Our target is the HicA protein from Microbacteriaceae, with this sequence: MTDATEPLHVSQHHRTTLEHIERHPTTHNLEWNDVIGLLDEIADVREEHDGKFVVKLGEGRIVLTKPKHKDVDEQMVLDLRHLLHNAGYNSEKK

We start from an 88-residue minibinder: SVNFFRSIAEEVRKGEGYSDVEREILDLLIPVALRRAEEDPNISSKDVMHSMMEASDKYYDANGGSDEVFDASYKVLTAFRQAMEDNQ

Every structure and outcome here is a computed prediction, with no experimental confirmation.

We begin with D67L, which probably leaves the binder holding the target far less tightly. Asp67, on the binder's fourth helix, hydrogen-bonds to target His85. Leucine cannot make that bond, and the mutant is no longer placed on the target with any certainty. This suggests a need for a polar side chain here, and we keep the starting design.

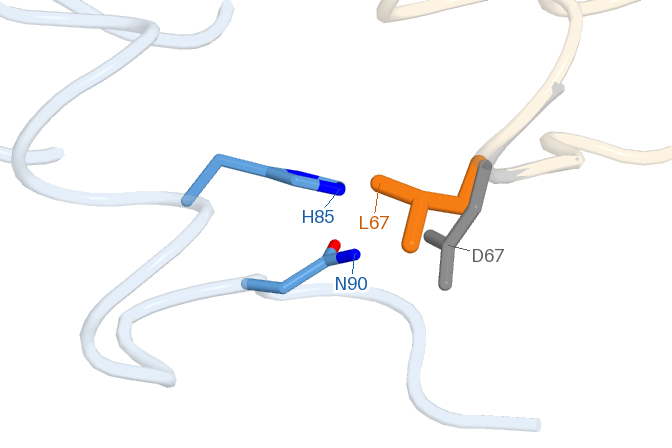
D67L, overlaid on the earlier pose near target His85 and Asn90, with the old side chain gray, the new one orange and target residues blue. Throughout, dashed lines are the polar contacts of just the one model drawn; some don't hold up in repeat predictions, and the text doesn't count them.

With E85K in place, the binder is predicted to outbind the starting design. Position 85 is also on helix 4, but neither glutamate nor lysine makes a lasting contact with the target, so the contacts do not explain the gain. We carry Lys85 forward.

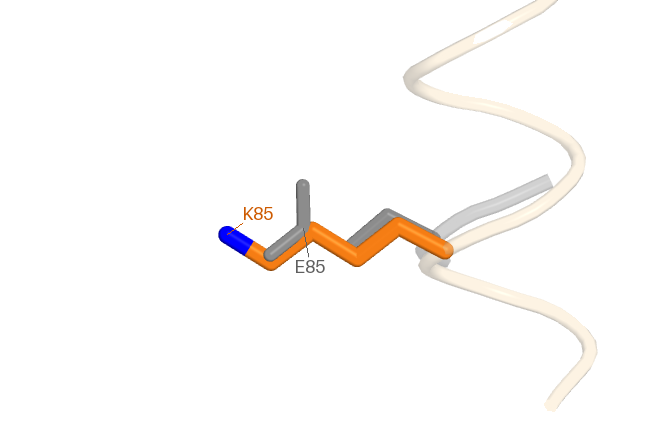
E85K, with no target residue near enough to appear.

D61W likely makes a looser binder than the best design so far. Asp61, on the binder's third helix, forms a salt bridge with target Arg23, whereas tryptophan finds no regular partner. Binder Lys46 also loses its hydrogen bond to target Asn29. We seem to have given up a charge pair without gaining any packing, so Asp61 stays.

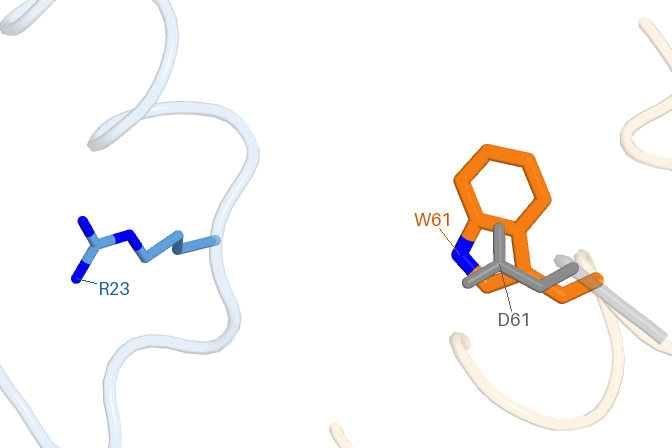
D61W beside target Arg23.

In predicted binding, the double mutant Y60F and F70M is essentially unchanged. On binder helix 3, Tyr60 only grazes target Arg23 and His85, while phenylalanine settles against His85. On helix 4, Phe70 lies against target Arg81, His82 and His85, and methionine keeps only the histidines. Binder Asp71 gains a hydrogen bond to target His82, but the links to target Asn29 and Arg23 drop out. Gains and losses may cancel, and neither mutation is kept.

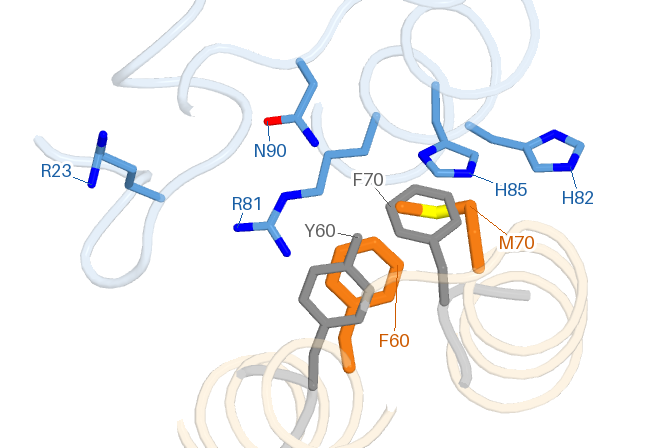
Y60F and F70M among target Arg23, Arg81, His82 and His85.

In this binder, Y74L sharply reduces predicted binding. Tyr74, on binder helix 4, does two jobs: its ring rests against target Leu78 and His82, and it hydrogen-bonds to target Asp79. With leucine, no reliable bound arrangement emerges. Hydrophobicity alone apparently cannot replace a long aromatic side chain with a polar tip, so we retain tyrosine.

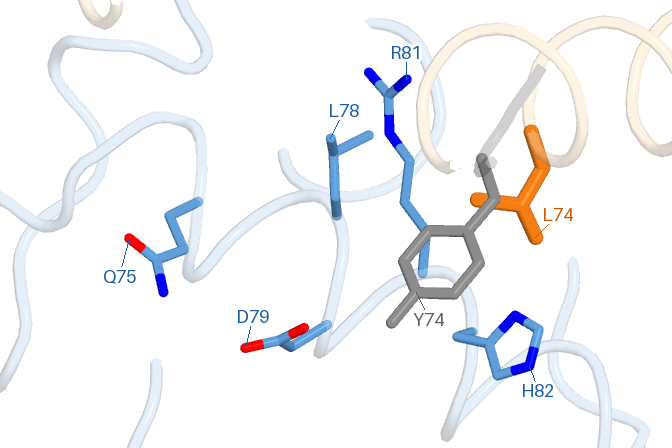
Y74L facing target Leu78, Asp79 and His82.

T78N probably leaves the binder with a much weaker hold. Binder Thr78, a turn further along helix 4, brushes target Gln75 and Leu78. Asparagine brushes target Asp79 instead, and the bond between binder Lys46 and target Asn29 disappears. Such light contacts hardly account for so large a drop. Thr78 stays.

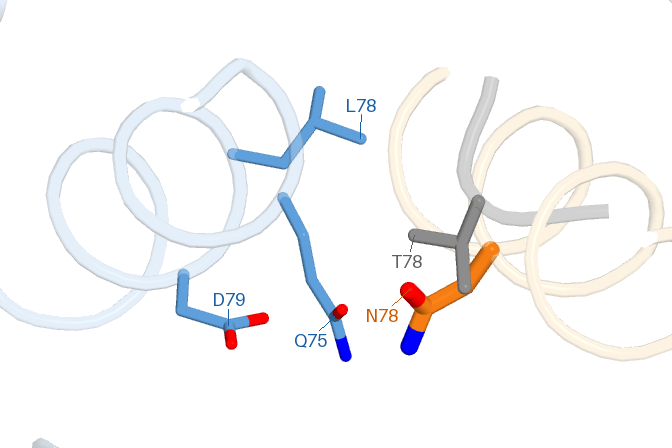
T78N near target Gln75, Leu78 and Asp79.

With M53V and L77W in place, the binder is predicted to fall far short of the best design so far. Met53, on binder helix 3, spans target Glu74, Val77 and Leu78, but the shorter valine reaches only Leu78. On helix 4, tryptophan meets that same target leucine, as binder Leu77 does. The whole binder shifts, gaining a salt bridge from its Arg81 to target Asp79 while its Lys46 and Asp61 lose their partners. Reshaping the hydrophobic center may disturb the fit, though we cannot blame either mutation alone. Both are dropped.

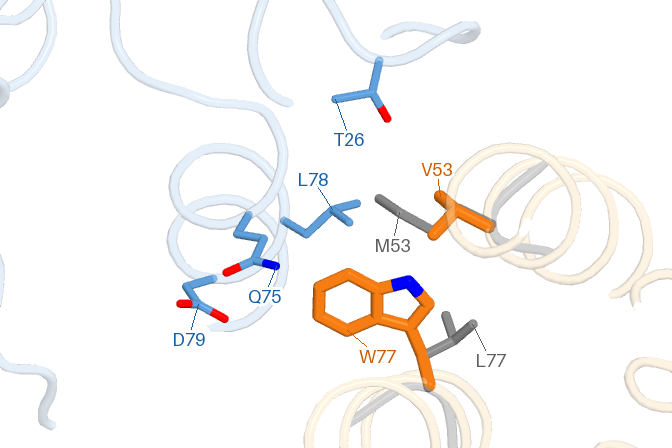
M53V and L77W near target Thr26, Gln75, Leu78 and Asp79, with the old binder overlaid on the new pose.

R81Q likely gives us a tighter binder than the best design so far. The binder's Arg81, on helix 4, forms a salt bridge with target Asp73 and leans on target Gln75. Glutamine keeps only the Gln75 contact. Over on helix 3, however, binder His50 and Met53 now engage target His24, and binder Tyr60 meets target His85. Better seating elsewhere may outweigh the lost charge pair. We take Gln81 forward alongside Lys85.

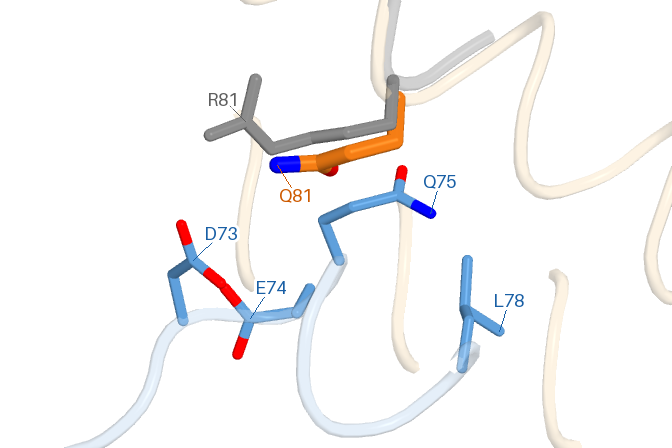
R81Q beside target Asp73, Glu74 and Gln75.

For the mutant combining K46E and H50S, predicted binding is impaired. Both positions are on binder helix 3, beside target Glu74. Lys46 lies against that residue and hydrogen-bonds to target Asn29; glutamate loses the bond and brings two negative charges together. His50 hydrogen-bonds to target His24 and Glu74, whereas the small serine scarcely reaches the target. Repulsion and lost reach could both contribute, and we keep neither mutation.

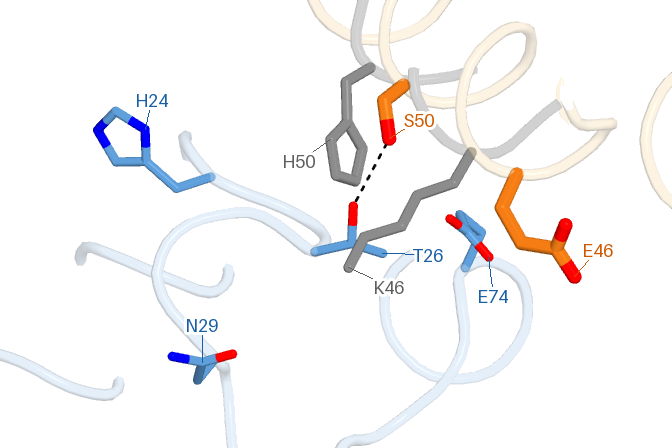
K46E and H50S with target His24, Thr26, Asn29 and Glu74.

Together, Y60K and L77F greatly reduce computed binding. Binder Tyr60 rests on target His85, but lysine gives up that contact and puts a positive charge near target Arg81. At binder position 77, phenylalanine still meets target Leu78, while binder Met53 moves off that leucine and onto target Val77. Charge repulsion and crowding are both plausible causes, and this pair cannot separate them. We discard both.

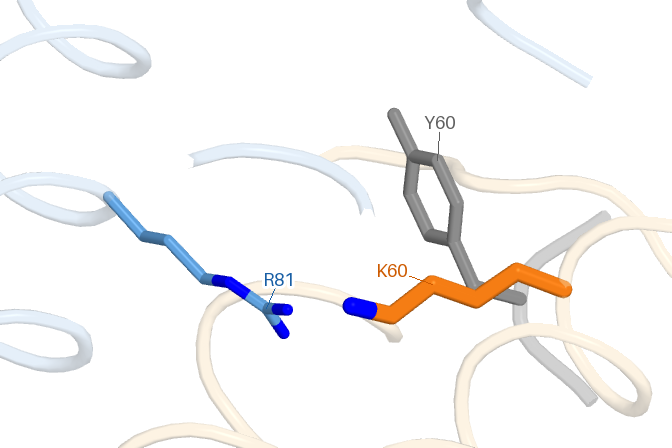
Y60K near target Arg81, with the old binder overlaid on the new pose.

D67N probably leaves the binder holding on about as tightly as before. Asparagine preserves aspartate's hydrogen bond to target His85, although binder Tyr60 slips off that histidine. Set beside the leucine we saw earlier, this suggests that position 67 depends more on hydrogen bonding than on negative charge. With no clear gain, Asp67 remains.

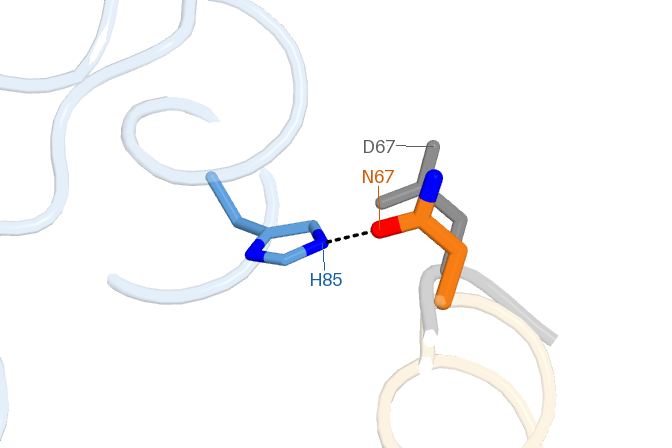
D67N beside target His85.

With L77K in place, the binder is expected to underperform the best design so far. Like leucine, lysine lies against target Leu78, but its charge ends up near target Arg81. Binder Met49 picks up a contact with target Glu74, while binder His50 loses its bond to target His24. The like charges are a plausible culprit, and we stay with Leu77.

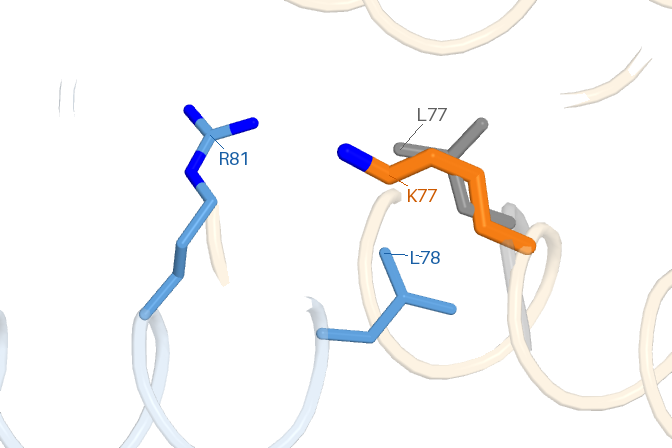
L77K with target Leu78 and Arg81.

Y59K and Q81Y together likely make a tighter binder than the best design so far. Position 59, on binder helix 3, has no persistent contact with the target before or after. At position 81, glutamine touches only target Gln75, whereas tyrosine spreads across target Asp73, Glu74 and Gln75 and hydrogen-bonds to Asp73. Neighboring binder Gln82 adds a hydrogen bond to target Gln75. The broader contact may help, but neither mutation is tested alone, so the credit goes to the pair. We carry both forward.

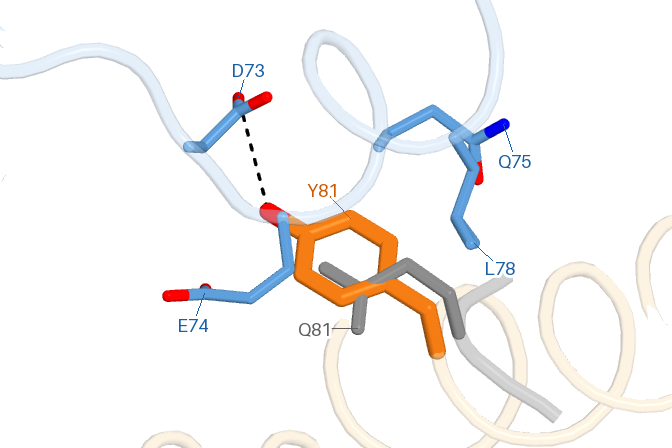
Q81Y alongside target Asp73, Glu74 and Gln75.

Modelled binding is impaired in the M53G mutant. Binder Met53 covers target Val77 and Leu78, while glycine, having no side chain, merely skims target Pro25. Binder His50 also lets go of target Glu74, and binder Asp57 of target Arg23. Glycine may both uncover a hydrophobic patch and make helix 3 more flexible. We keep methionine.

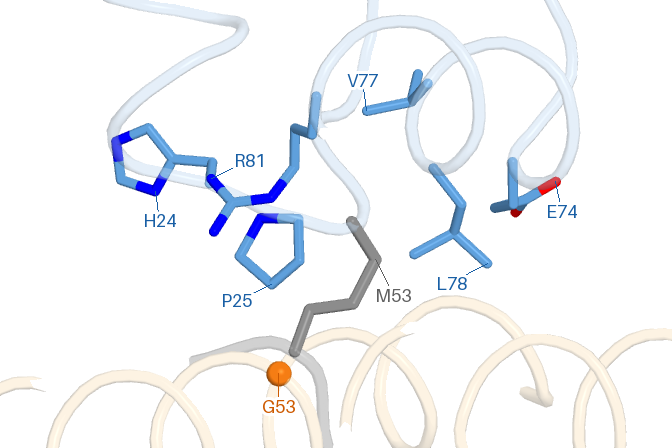
M53G near target Pro25, Glu74, Val77 and Leu78.

In this binder, E54F does not appreciably alter predicted binding. Glu54, on binder helix 3, makes only glancing contact with target Thr26. Phenylalanine finds no stable partner, and binder His50 stops resting against that threonine. Position 54 seems to contribute little, and we leave it as glutamate.

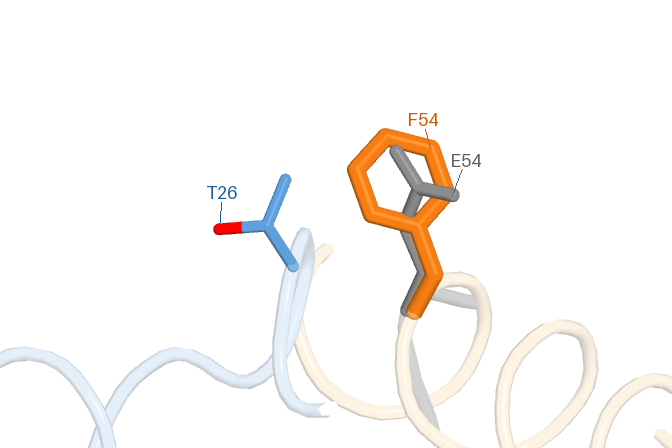
E54F beside target Thr26.

H50S with Y81R probably leaves the binder attached far less tightly. Binder His50 hydrogen-bonds to the backbone of target Thr26 and to target Glu74, and serine hardly reaches either. At binder position 81, arginine forms a salt bridge with target Asp73 and still touches Gln75, but lacks tyrosine's wider coverage. Contacts with target Asn29, Arg23 and Asp79 are lost too. Both mutations may contribute by thinning the packing around target Glu74, and neither is kept.

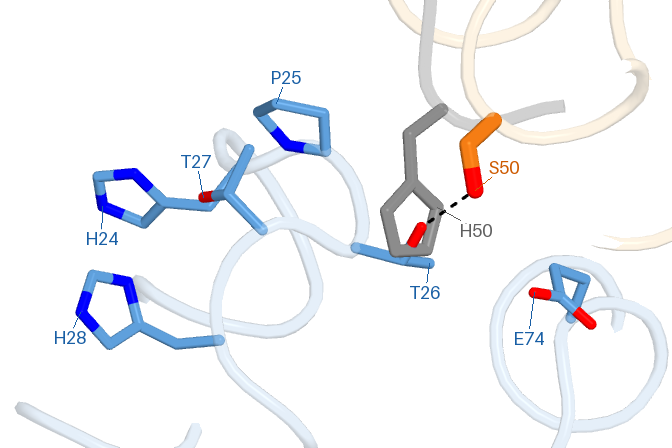
H50S near target His24, Thr26 and Glu74.

With H50E and Y74W in place, the binder is predicted to trail the best design so far. At binder position 50, glutamate still lies against target Thr26, but loses histidine's hydrogen bonds there and to target Glu74. At binder position 74, tryptophan keeps tyrosine's contacts with target Leu78 and His82 and its hydrogen bond to Asp79, though it no longer nestles against that aspartate. Binder Lys46 gains a salt bridge with target Glu74, apparently too little to compensate. We cannot divide the loss between the mutations, and we drop both.

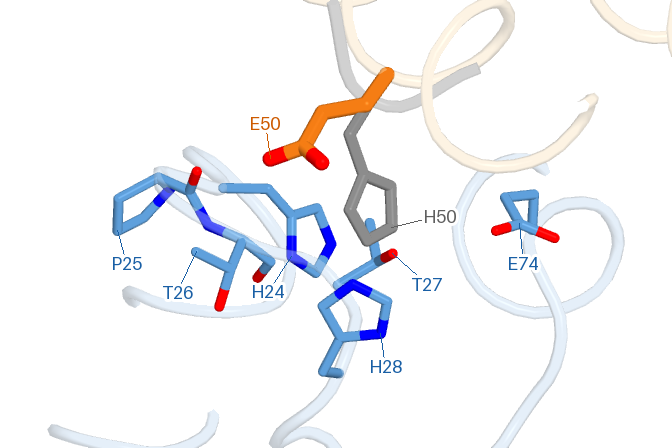
H50E near target His24, Thr26 and Glu74.

The best design overall therefore carries Y59K, R81Y and E85K, and is predicted to bind far better than the start. Here is its sequence: SVNFFRSIAEEVRKGEGYSDVEREILDLLIPVALRRAEEDPNISSKDVMHSMMEASDKKYDANGGSDEVFDASYKVLTAFYQAMKDNQ

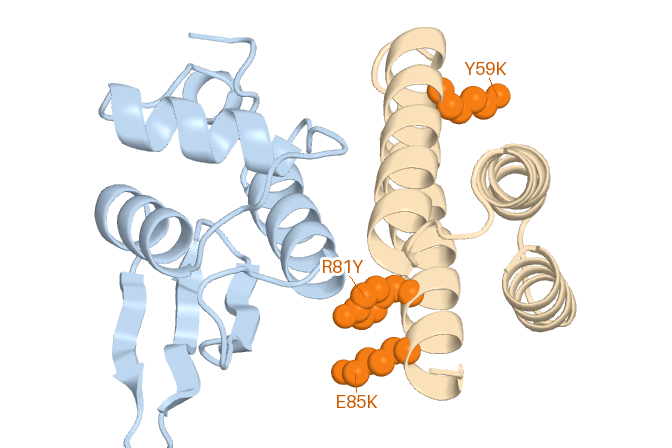
The final complex, with the target pale blue, the binder pale orange and the side chains from Y59K, R81Y and E85K as orange spheres.

So what does this target want? The predictions favor two binder helices meeting over target Val77 and Leu78, with hydrophobic Met53 and Leu77 at the center. Next to them, binder Tyr74 offers both an aromatic ring and a hydrogen bond to target Asp79. Around target His85, they favor a hydrogen-bonding aspartate or asparagine at binder position 67, with large uncharged side chains at 60 and 70.

Toward the edges, the favored design pairs binder Asp57 with target Arg81 and binder Asp61 with target Arg23. It sets binder Lys46 and His50 around target Glu74, and lays binder Tyr81 across target Asp73 to Gln75. It also keeps binder Thr78 and Lys85, whose value the contacts do not readily explain.

The predictions argue against stripping the side chain from binder position 53, or replacing the polar partners at 61, 67 and 74 with hydrophobic residues that cannot make the same bonds. They also disfavor positive charge near target Arg81 and, judging from double mutants only, negative charge near target Glu74 and extra bulk at binder position 77. Finally, a salt bridge is not always worth keeping: at binder position 81, the predictions prefer neutral glutamine to the arginine that forms one.